The target is the BTB domain of putative BTB/POZ domain-containing protein R765 from Acanthamoeba polyphaga mimivirus.

Target sequence: TNIQLVIKDDSNSITLNVNRDTLCSKIDYFNKMFNNFAESTKEIVSIYVLNAQIVRDLIDSKIYDREITAD

Starting minibinder sequence: NKSKEERKEKIISNNIDLSFALLGDPDPEFKKMIKERLINAKSKKEIKEVMKEYKEYAKEQKASKLFLQQIDSDVEEVIRLKLQ

Predicted structure:
Amino acid sequence: TNIQLVIKDDSNSITLNVNRDTLCSKIDYFNKMFNNFAESTKEIVSIYVLNAQIVRDLIDSKIYDREITAD
Amino acid sequence: NKSKEERKEKIISNNIDLSFALLGDPDPEFKKMIKERLINAKSKKEIKEVMKEYKEYAKEQKASKLFLQQIDSDVEEVIRLKLQ
């Protein structure tokens, strides 16, 4: 199931369209979040962070693997 | 007023939780210690000391360059958030 992950800081809001299962399998923070809130039906999930752009880049990198050197 | 301070602490706590998860969740006790020290820090020097220790830990865990950039950015944002 695809969801919109909205990553917010004080100045910016960045939206990623991501697969829920992939997010959960790759990053335990999200696995714990979705298991703790019974949020299987939500299409939009927001998090508040210190630097939205860097966090978005890290999440994006984790989901797509750092393929340049990997596998 | 208390909700403003609680909000700041929640943002910092959540950010460290996510940061550790992106690192691979290596040590929950170290995470707890870093969170407590960062939340309780009252000066630029204290914030930098805690985050330097976290950065060294991340290097030992072979964190990517991008992850280390996150830590450097977080230092500045925590200073701004707590000491403004």

All structures and effects on binding here are computed predictions, plausible but not measured.

What's the binding verdict on changing the binder's Leu18 to Arg, Ser73 to Asn and Glu77 to Asp? Unfavorable: predicted binding is far weaker, and the starting design remains the current lead. Leu18, on binder helix 1, rests against the target's Tyr29 and Phe30, while Ser73 and Glu77, on helix 4, meet target Asn51 and Leu50. The mutant cannot be placed reliably. A charge in that aromatic patch is a likely cause, though no change is tested alone.

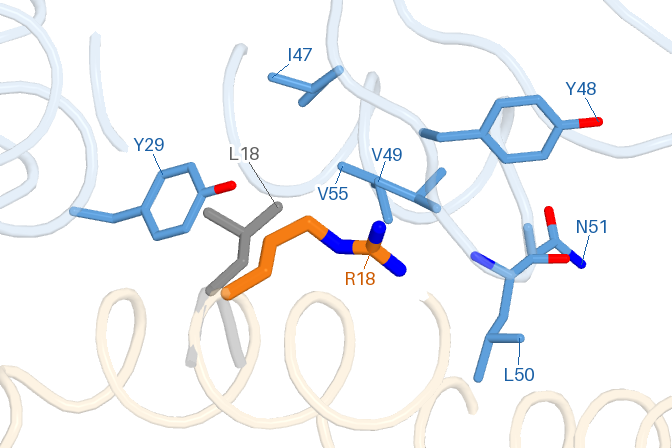
Leu18 to Arg, overlaid on the earlier pose near target Tyr29 and Val55, with the old side chain gray, the new one orange and target residues blue. Here and below, any dashes link polar atoms that lie close in one sampled model; the discussion ignores those that don't recur across predictions.

Would Leu18 to Gln, Leu66 to Phe and Arg80 to His help or hurt the interaction? Hurt, and badly, according to the prediction, which finds no dependable complex. Polar glutamine may suit the aromatic patch poorly. The other changes also put contacts at risk: Leu66 lies against target Asp57 and Leu58, and Arg80 forms a salt bridge with target Asp10.

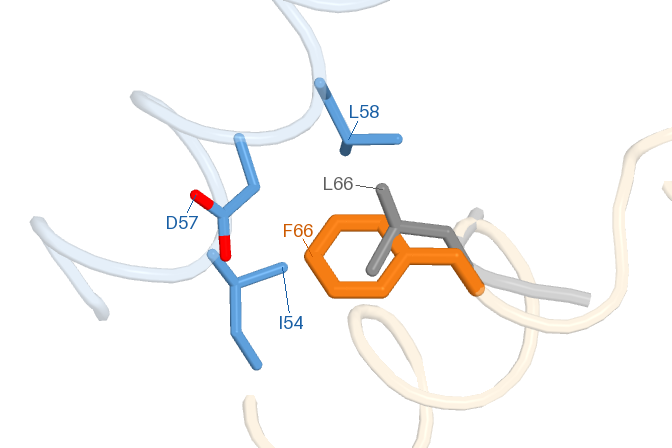
Leu66 to Phe, overlaid on the earlier pose beside target Ile54, Asp57 and Leu58.

Does binding survive Gln70 to Leu intact? Yes, and it is predicted to improve, making this mutant the current lead. On helix 4, Gln70 holds a polar side chain against the target's nonpolar Ile54 and Leu58. Leucine keeps both contacts and adds target Val55, while binder Leu66 now reaches Ile54 too. A better hydrophobic match to this target helix probably explains the gain.

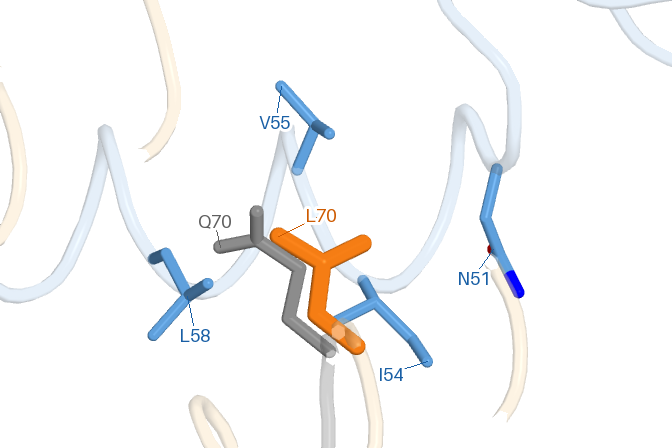
Gln70 to Leu, with target Asn51, Ile54, Val55 and Leu58.

Is the mutant with Leu22 to Gln, Gly24 to Glu and Gln69 to Trp a poorer binder than the current lead? Yes, far poorer in the prediction, with no clear docking position. Gly24 and Gln69 only graze the target, whereas Leu22 on helix 1 nestles among target Ile27, Leu58 and Ile59. That makes the polar replacement of Leu22 the main suspect.

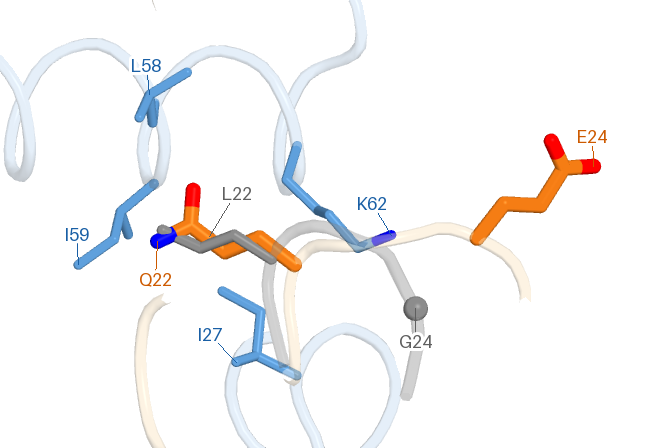
Leu22 to Gln and Gly24 to Glu, overlaid on the earlier pose near target Ile27, Leu58, Ile59 and Lys62.

Is binding increased, decreased or unchanged by Asn15 to Ser, Ala21 to Ser and Glu77 to Lys? Predicted binding is increased, and all three changes are carried forward. Ser15 preserves the hydrogen bond to the backbone of target Leu50. Ser21 keeps alanine's contact with target Tyr29 and adds hydrogen bonds to the target backbone at Asp28 and Tyr29. Lys77 turns a like-charge approach to target Asp10 into a salt bridge. The new polar contacts may together outweigh the packing lost at target Tyr48 and Ile59.

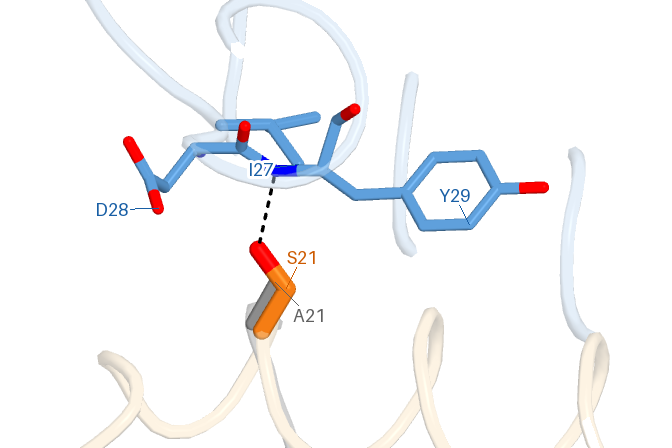
Ala21 to Ser, with target Ile27, Asp28 and Tyr29.

Would the binder bind better or worse after Gln69 to Lys? Neither: binding is expected to be similar, so the change is not kept. On helix 4, lysine leans on target Ile54 where glutamine only brushes it, but the closer contact appears to add little.

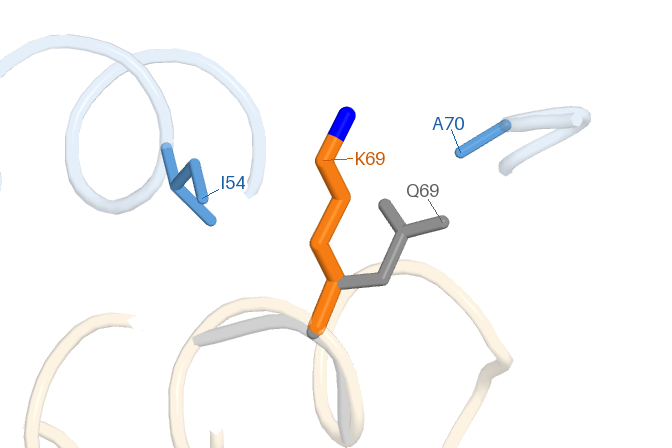
Gln69 to Lys, with target Ile54 and Ala70.

What's the binding verdict on Asp17 to Tyr, Leu70 to Phe, Asp74 to Asn and Lys77 to Leu? Unfavorable: modelled binding is much weaker. The first three positions keep their target partners, but Leu77 cannot form the salt bridge to target Asp10. Binder Ser73 also loses its hydrogen bond to target Asn51, and Leu66 leaves target Ile54. Lost polar contacts and extra bulk at position 70 could both contribute.

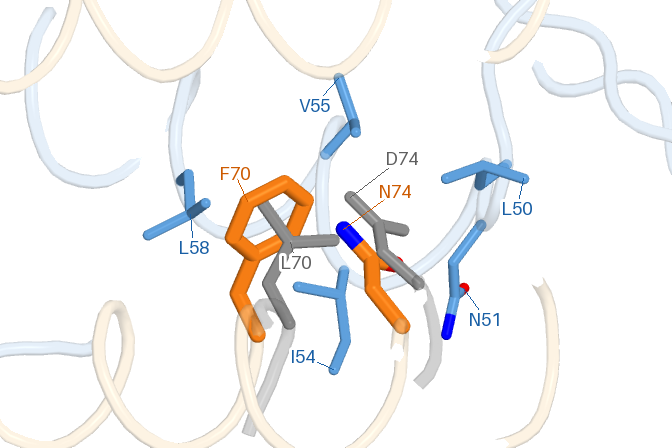
Leu70 to Phe and Asp74 to Asn, with target Leu50, Asn51, Ile54, Val55 and Leu58.

Would Ser15 to Phe, Leu18 to Ala and Lys77 to Leu help or hurt the interaction? They are predicted to hurt severely, leaving no trustworthy bound structure. Phenylalanine lacks the hydroxyl that serine offers target Leu50, alanine is probably too short to cover target Tyr29 and Phe30, and leucine has no charge for target Asp10.

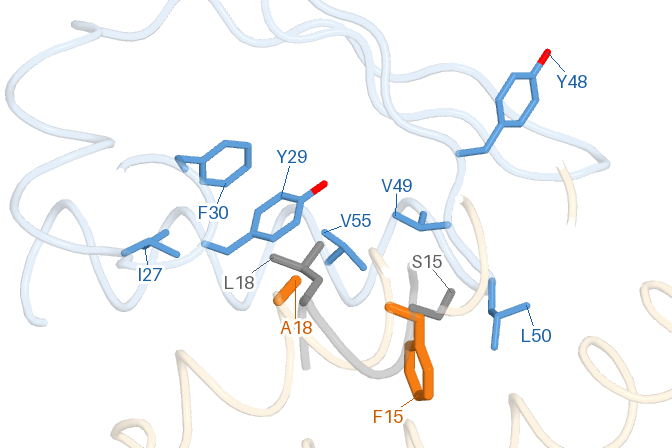
Leu18 to Ala and Ser15 to Phe, overlaid on the earlier pose near target Tyr29, Phe30 and Leu50.

Does binding survive Ile11 to Val, Leu18 to Asn and Ser64 to Tyr intact? No, predicted binding weakens sharply, and the binder's placement becomes uncertain. Valine trims a side chain that touches target Val49 and Leu50, and loop residue Ser64 hardly reaches target Leu58. Suspicion falls mostly on Asn18, another polar group facing the target's aromatic rings.

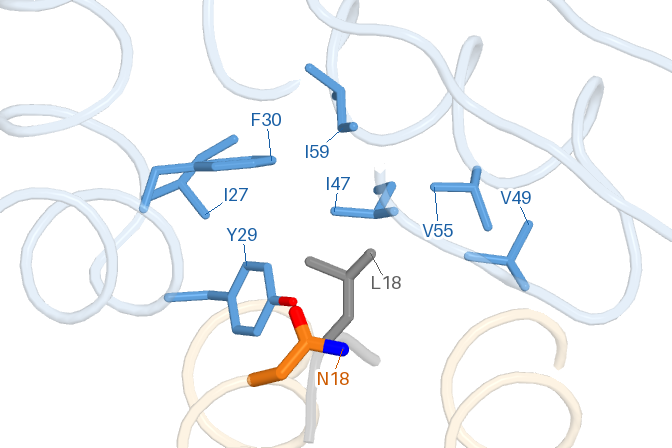
Leu18 to Asn, overlaid on the earlier pose near target Tyr29, Phe30 and Val55.

Is the Asp25 to Glu mutant a poorer binder than the current lead? No, it is predicted to be equivalent, and Asp25 stays. The longer loop side chain forms a salt bridge with target Lys32 but remains near the like charge of target Asp28, which may limit any benefit. Binder Lys77 also gains a salt bridge to target Asp9.

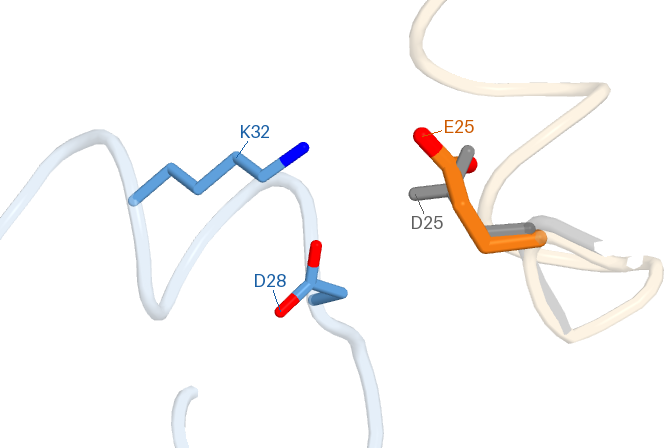
Asp25 to Glu, with target Asp28 and Lys32.

Is binding increased, decreased or unchanged by Ile11 to Ala, Asn14 to Asp, Ser15 to Ile and Phe67 to Met? Computed binding is greatly decreased. Ala11 gives up the packing on target Val49 and Leu50, Asp14 loses hydrogen bonds to target Tyr29 and the Tyr48 backbone, and Ile15 loses hold of target Leu50. Met67 still meets target Leu58, so a loosened helix 1 seems the likelier explanation.

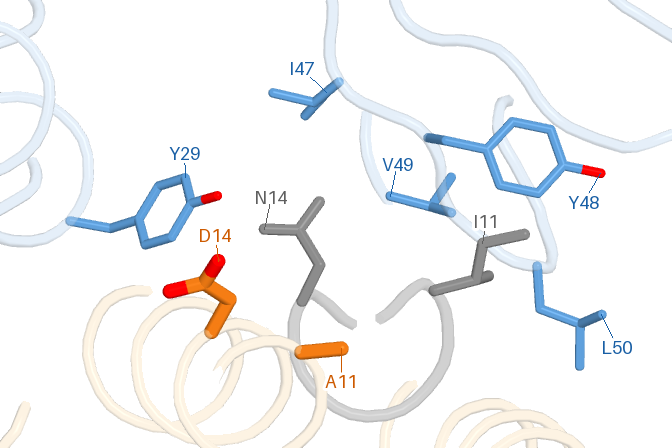
Asn14 to Asp and Ile11 to Ala, with target Tyr29, Tyr48, Val49 and Leu50.

Would the binder bind better or worse after Phe67 to Arg? Much worse, by prediction. On helix 4, the phenylalanine ring lies against target Leu58, which arginine scarcely reaches, and binder Leu18 trades target Phe30 for Val55. This lone change suggests that the surface around Leu58 needs a nonpolar partner.

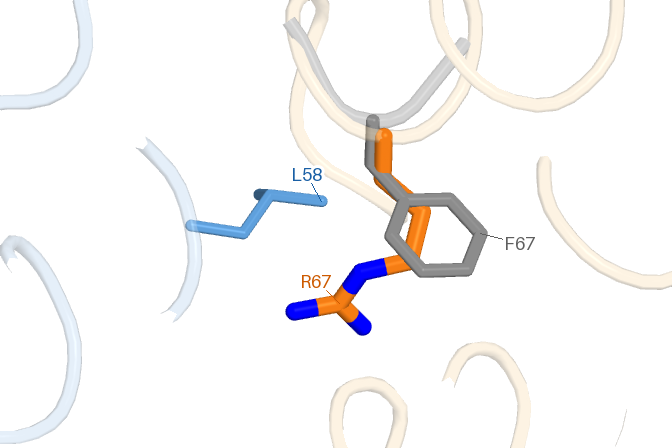
Phe67 to Arg, with target Leu58.

What's the binding verdict on Lys2 to Leu, Glu60 to Lys, Gln69 to Lys and Val75 to Ala? Favorable: predicted binding is stronger, and this mutant becomes the current lead. Only Lys69 touches the target steadily, at Ile54, and that change alone makes no real difference. Elsewhere, the backbone of binder Leu22 gains a hydrogen bond to target Lys62, and Lys77 pairs with target Asp9. The effect may be indirect, as the changed residues' contacts do not explain it.

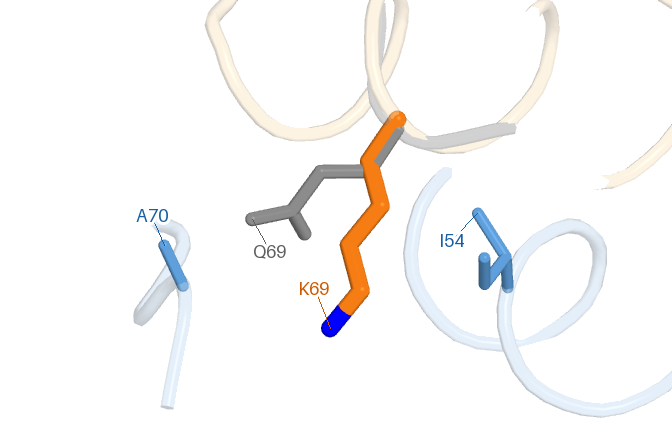
Gln69 to Lys in this mutant, with target Ile54 and Ala70.

Would Ile12 to Met, Ser21 to Glu, Leu22 to Phe and Leu70 to His help or hurt the interaction? Hurt, by a wide predicted margin. Position 12 stays peripheral. Glu21 retains the hydrogen bonds to the target backbone but brings a negative charge beside target Asp28. Phe22 loses target Ile27, and His70 loses target Val55. Repulsion and poorer hydrophobic fit plausibly act together.

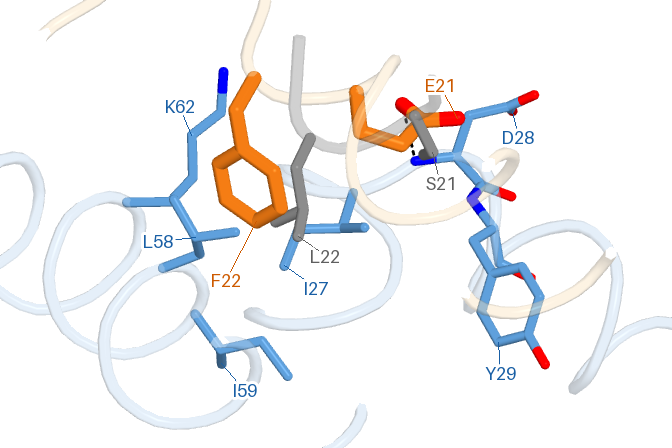
Ser21 to Glu and Leu22 to Phe, with target Ile27, Asp28, Tyr29, Leu58, Ile59 and Lys62.

Does binding survive Ile12 to Tyr, Ser21 to Gln, Leu70 to Ala and Asp74 to Ser intact? No, it is expected to weaken greatly, and no convincing complex emerges. Glutamine may be too long where serine meets the backbone of target Asp28 and Tyr29. Ala70 offers the target helix less surface, and the other changes border target Leu50, so the cause remains unresolved.

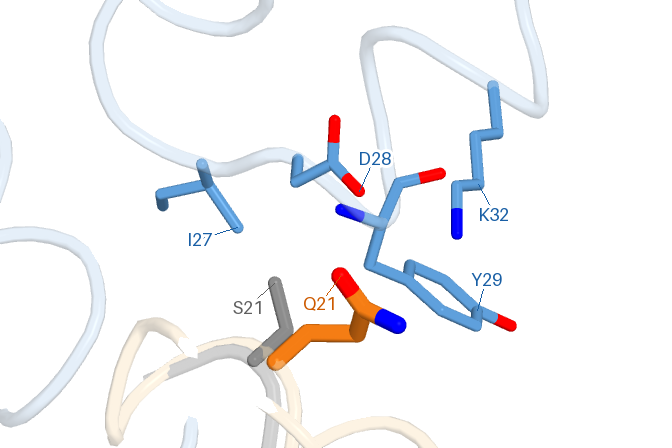
Ser21 to Gln, overlaid on the earlier pose near target Ile27, Asp28, Tyr29 and Lys32.

Is the mutant with Ile11 to Leu, Asp17 to Val, Leu70 to Gly and Lys77 to Arg a poorer binder than the current lead? No, it is modelled as about equal, and is not kept. Gly70 gives up nearly all of leucine's packing, but Leu11 and Val17 keep their positions' partners, and Arg77 holds target Asp9 and Leu50 while adding Asn51. These changes may compensate, so a leucine at 70 appears helpful without being indispensable.

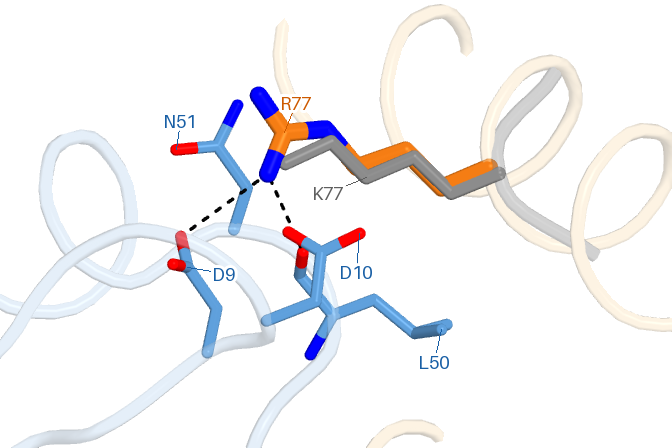
Lys77 to Arg, with target Asp9, Asp10, Leu50 and Asn51.

Is binding increased, decreased or unchanged by Leu18 to Tyr, Gly24 to Arg, Leu66 to Phe and Lys69 to Glu? Predicted binding is steeply decreased, with no settled arrangement on the target. Larger rings may fit poorly where Leu18 meets target Tyr29, Phe30 and Val55, and where Leu66 meets target Ile54, Leu58 and Ile68. Arg24 could also repel target Lys62.

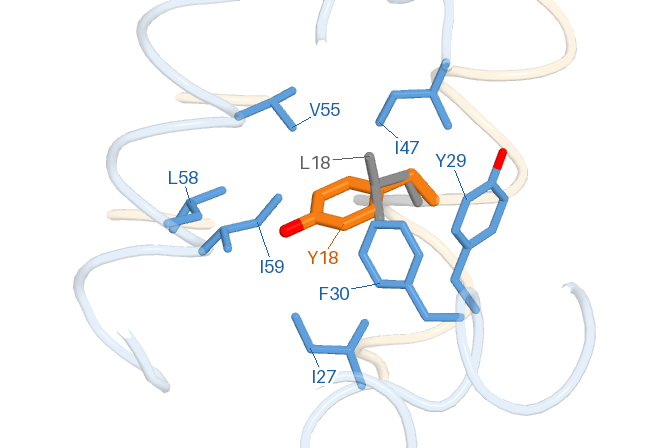
Leu18 to Tyr, overlaid on the earlier pose near target Tyr29, Phe30 and Val55.

Would the binder bind better or worse after Leu22 to Ala? Worse, the prediction suggests. Alanine keeps the contact with target Leu58 and the backbone hydrogen bond to target Lys62, but falls short of target Ile27 and Ile59. Helix 4 also loses some contacts. Leucine's reach into this hydrophobic patch seems to matter.

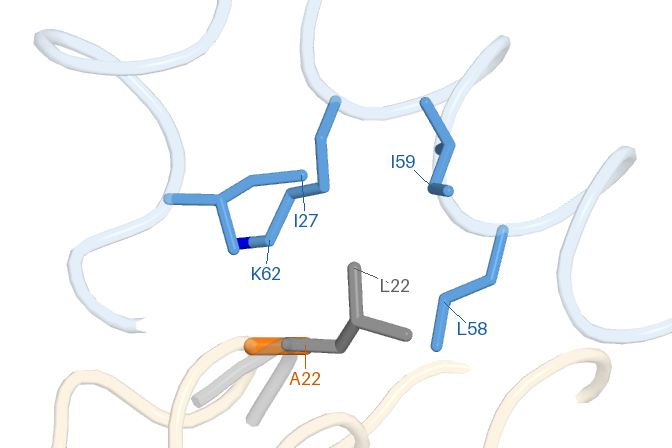
Leu22 to Ala, with target Ile27, Leu58, Ile59 and Lys62.

What's the binding verdict on Gln61 to His? Indifferent: no real change is predicted, and the current lead stands. Neither side chain at this helix 3 position makes lasting contact with the target.

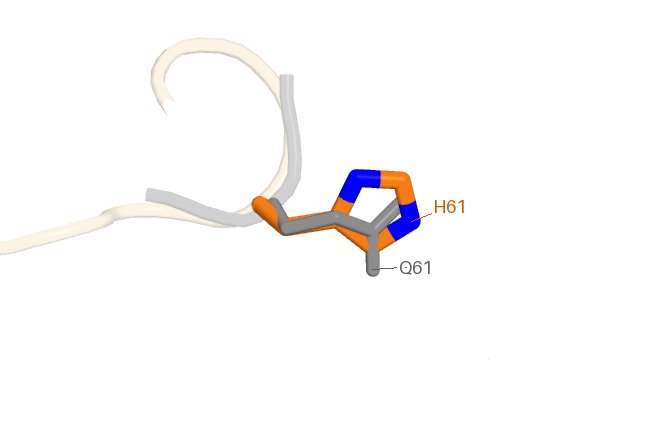
Gln61 to His, with no target residue near enough to draw.

The best design overall carries Lys2 to Leu, Asn15 to Ser, Ala21 to Ser, Glu60 to Lys, Gln69 to Lys, Gln70 to Leu, Val75 to Ala and Glu77 to Lys. It is predicted to bind far better than the starting design, through a confidently modelled interface.

Final sequence: NLSKEERKEKIISNSIDLSFSLLGDPDPEFKKMIKERLINAKSKKEIKEVMKEYKEYAKKQKASKLFLKLIDSDAEKVIRLKLQ

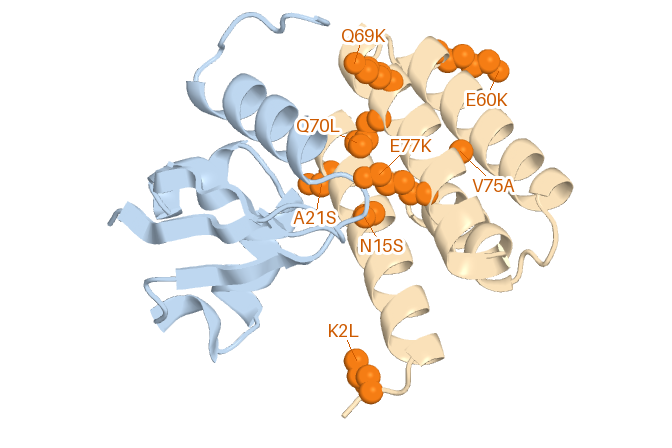
The final complex, with the target pale blue, the binder pale orange and side chains that differ from the start as orange spheres.

Against this target, the predictions favor a hydrophobic face built from binder helices 1 and 4. Leu18 covers target Tyr29, Phe30 and Val55, Leu22 reaches target Ile27, Leu58 and Ile59, and Leu66, Phe67 and preferably Leu70 lie along the target helix from Ile54 to Leu58. A branched nonpolar residue at binder position 11 suits target Tyr48 to Leu50.

Around that face, they favor small hydrogen-bonding side chains at binder positions 15 and 21 for the target backbone, Ser73 for target Asn51, and a positive residue at 77 near target Asp9 and Asp10, although this support comes from combined changes. They disfavor shortening Leu22 or putting arginine at 67, and probably an acid at 21. Every mutant that replaces Leu18, always alongside other changes, is predicted to bind far worse, so that leucine is best left in place.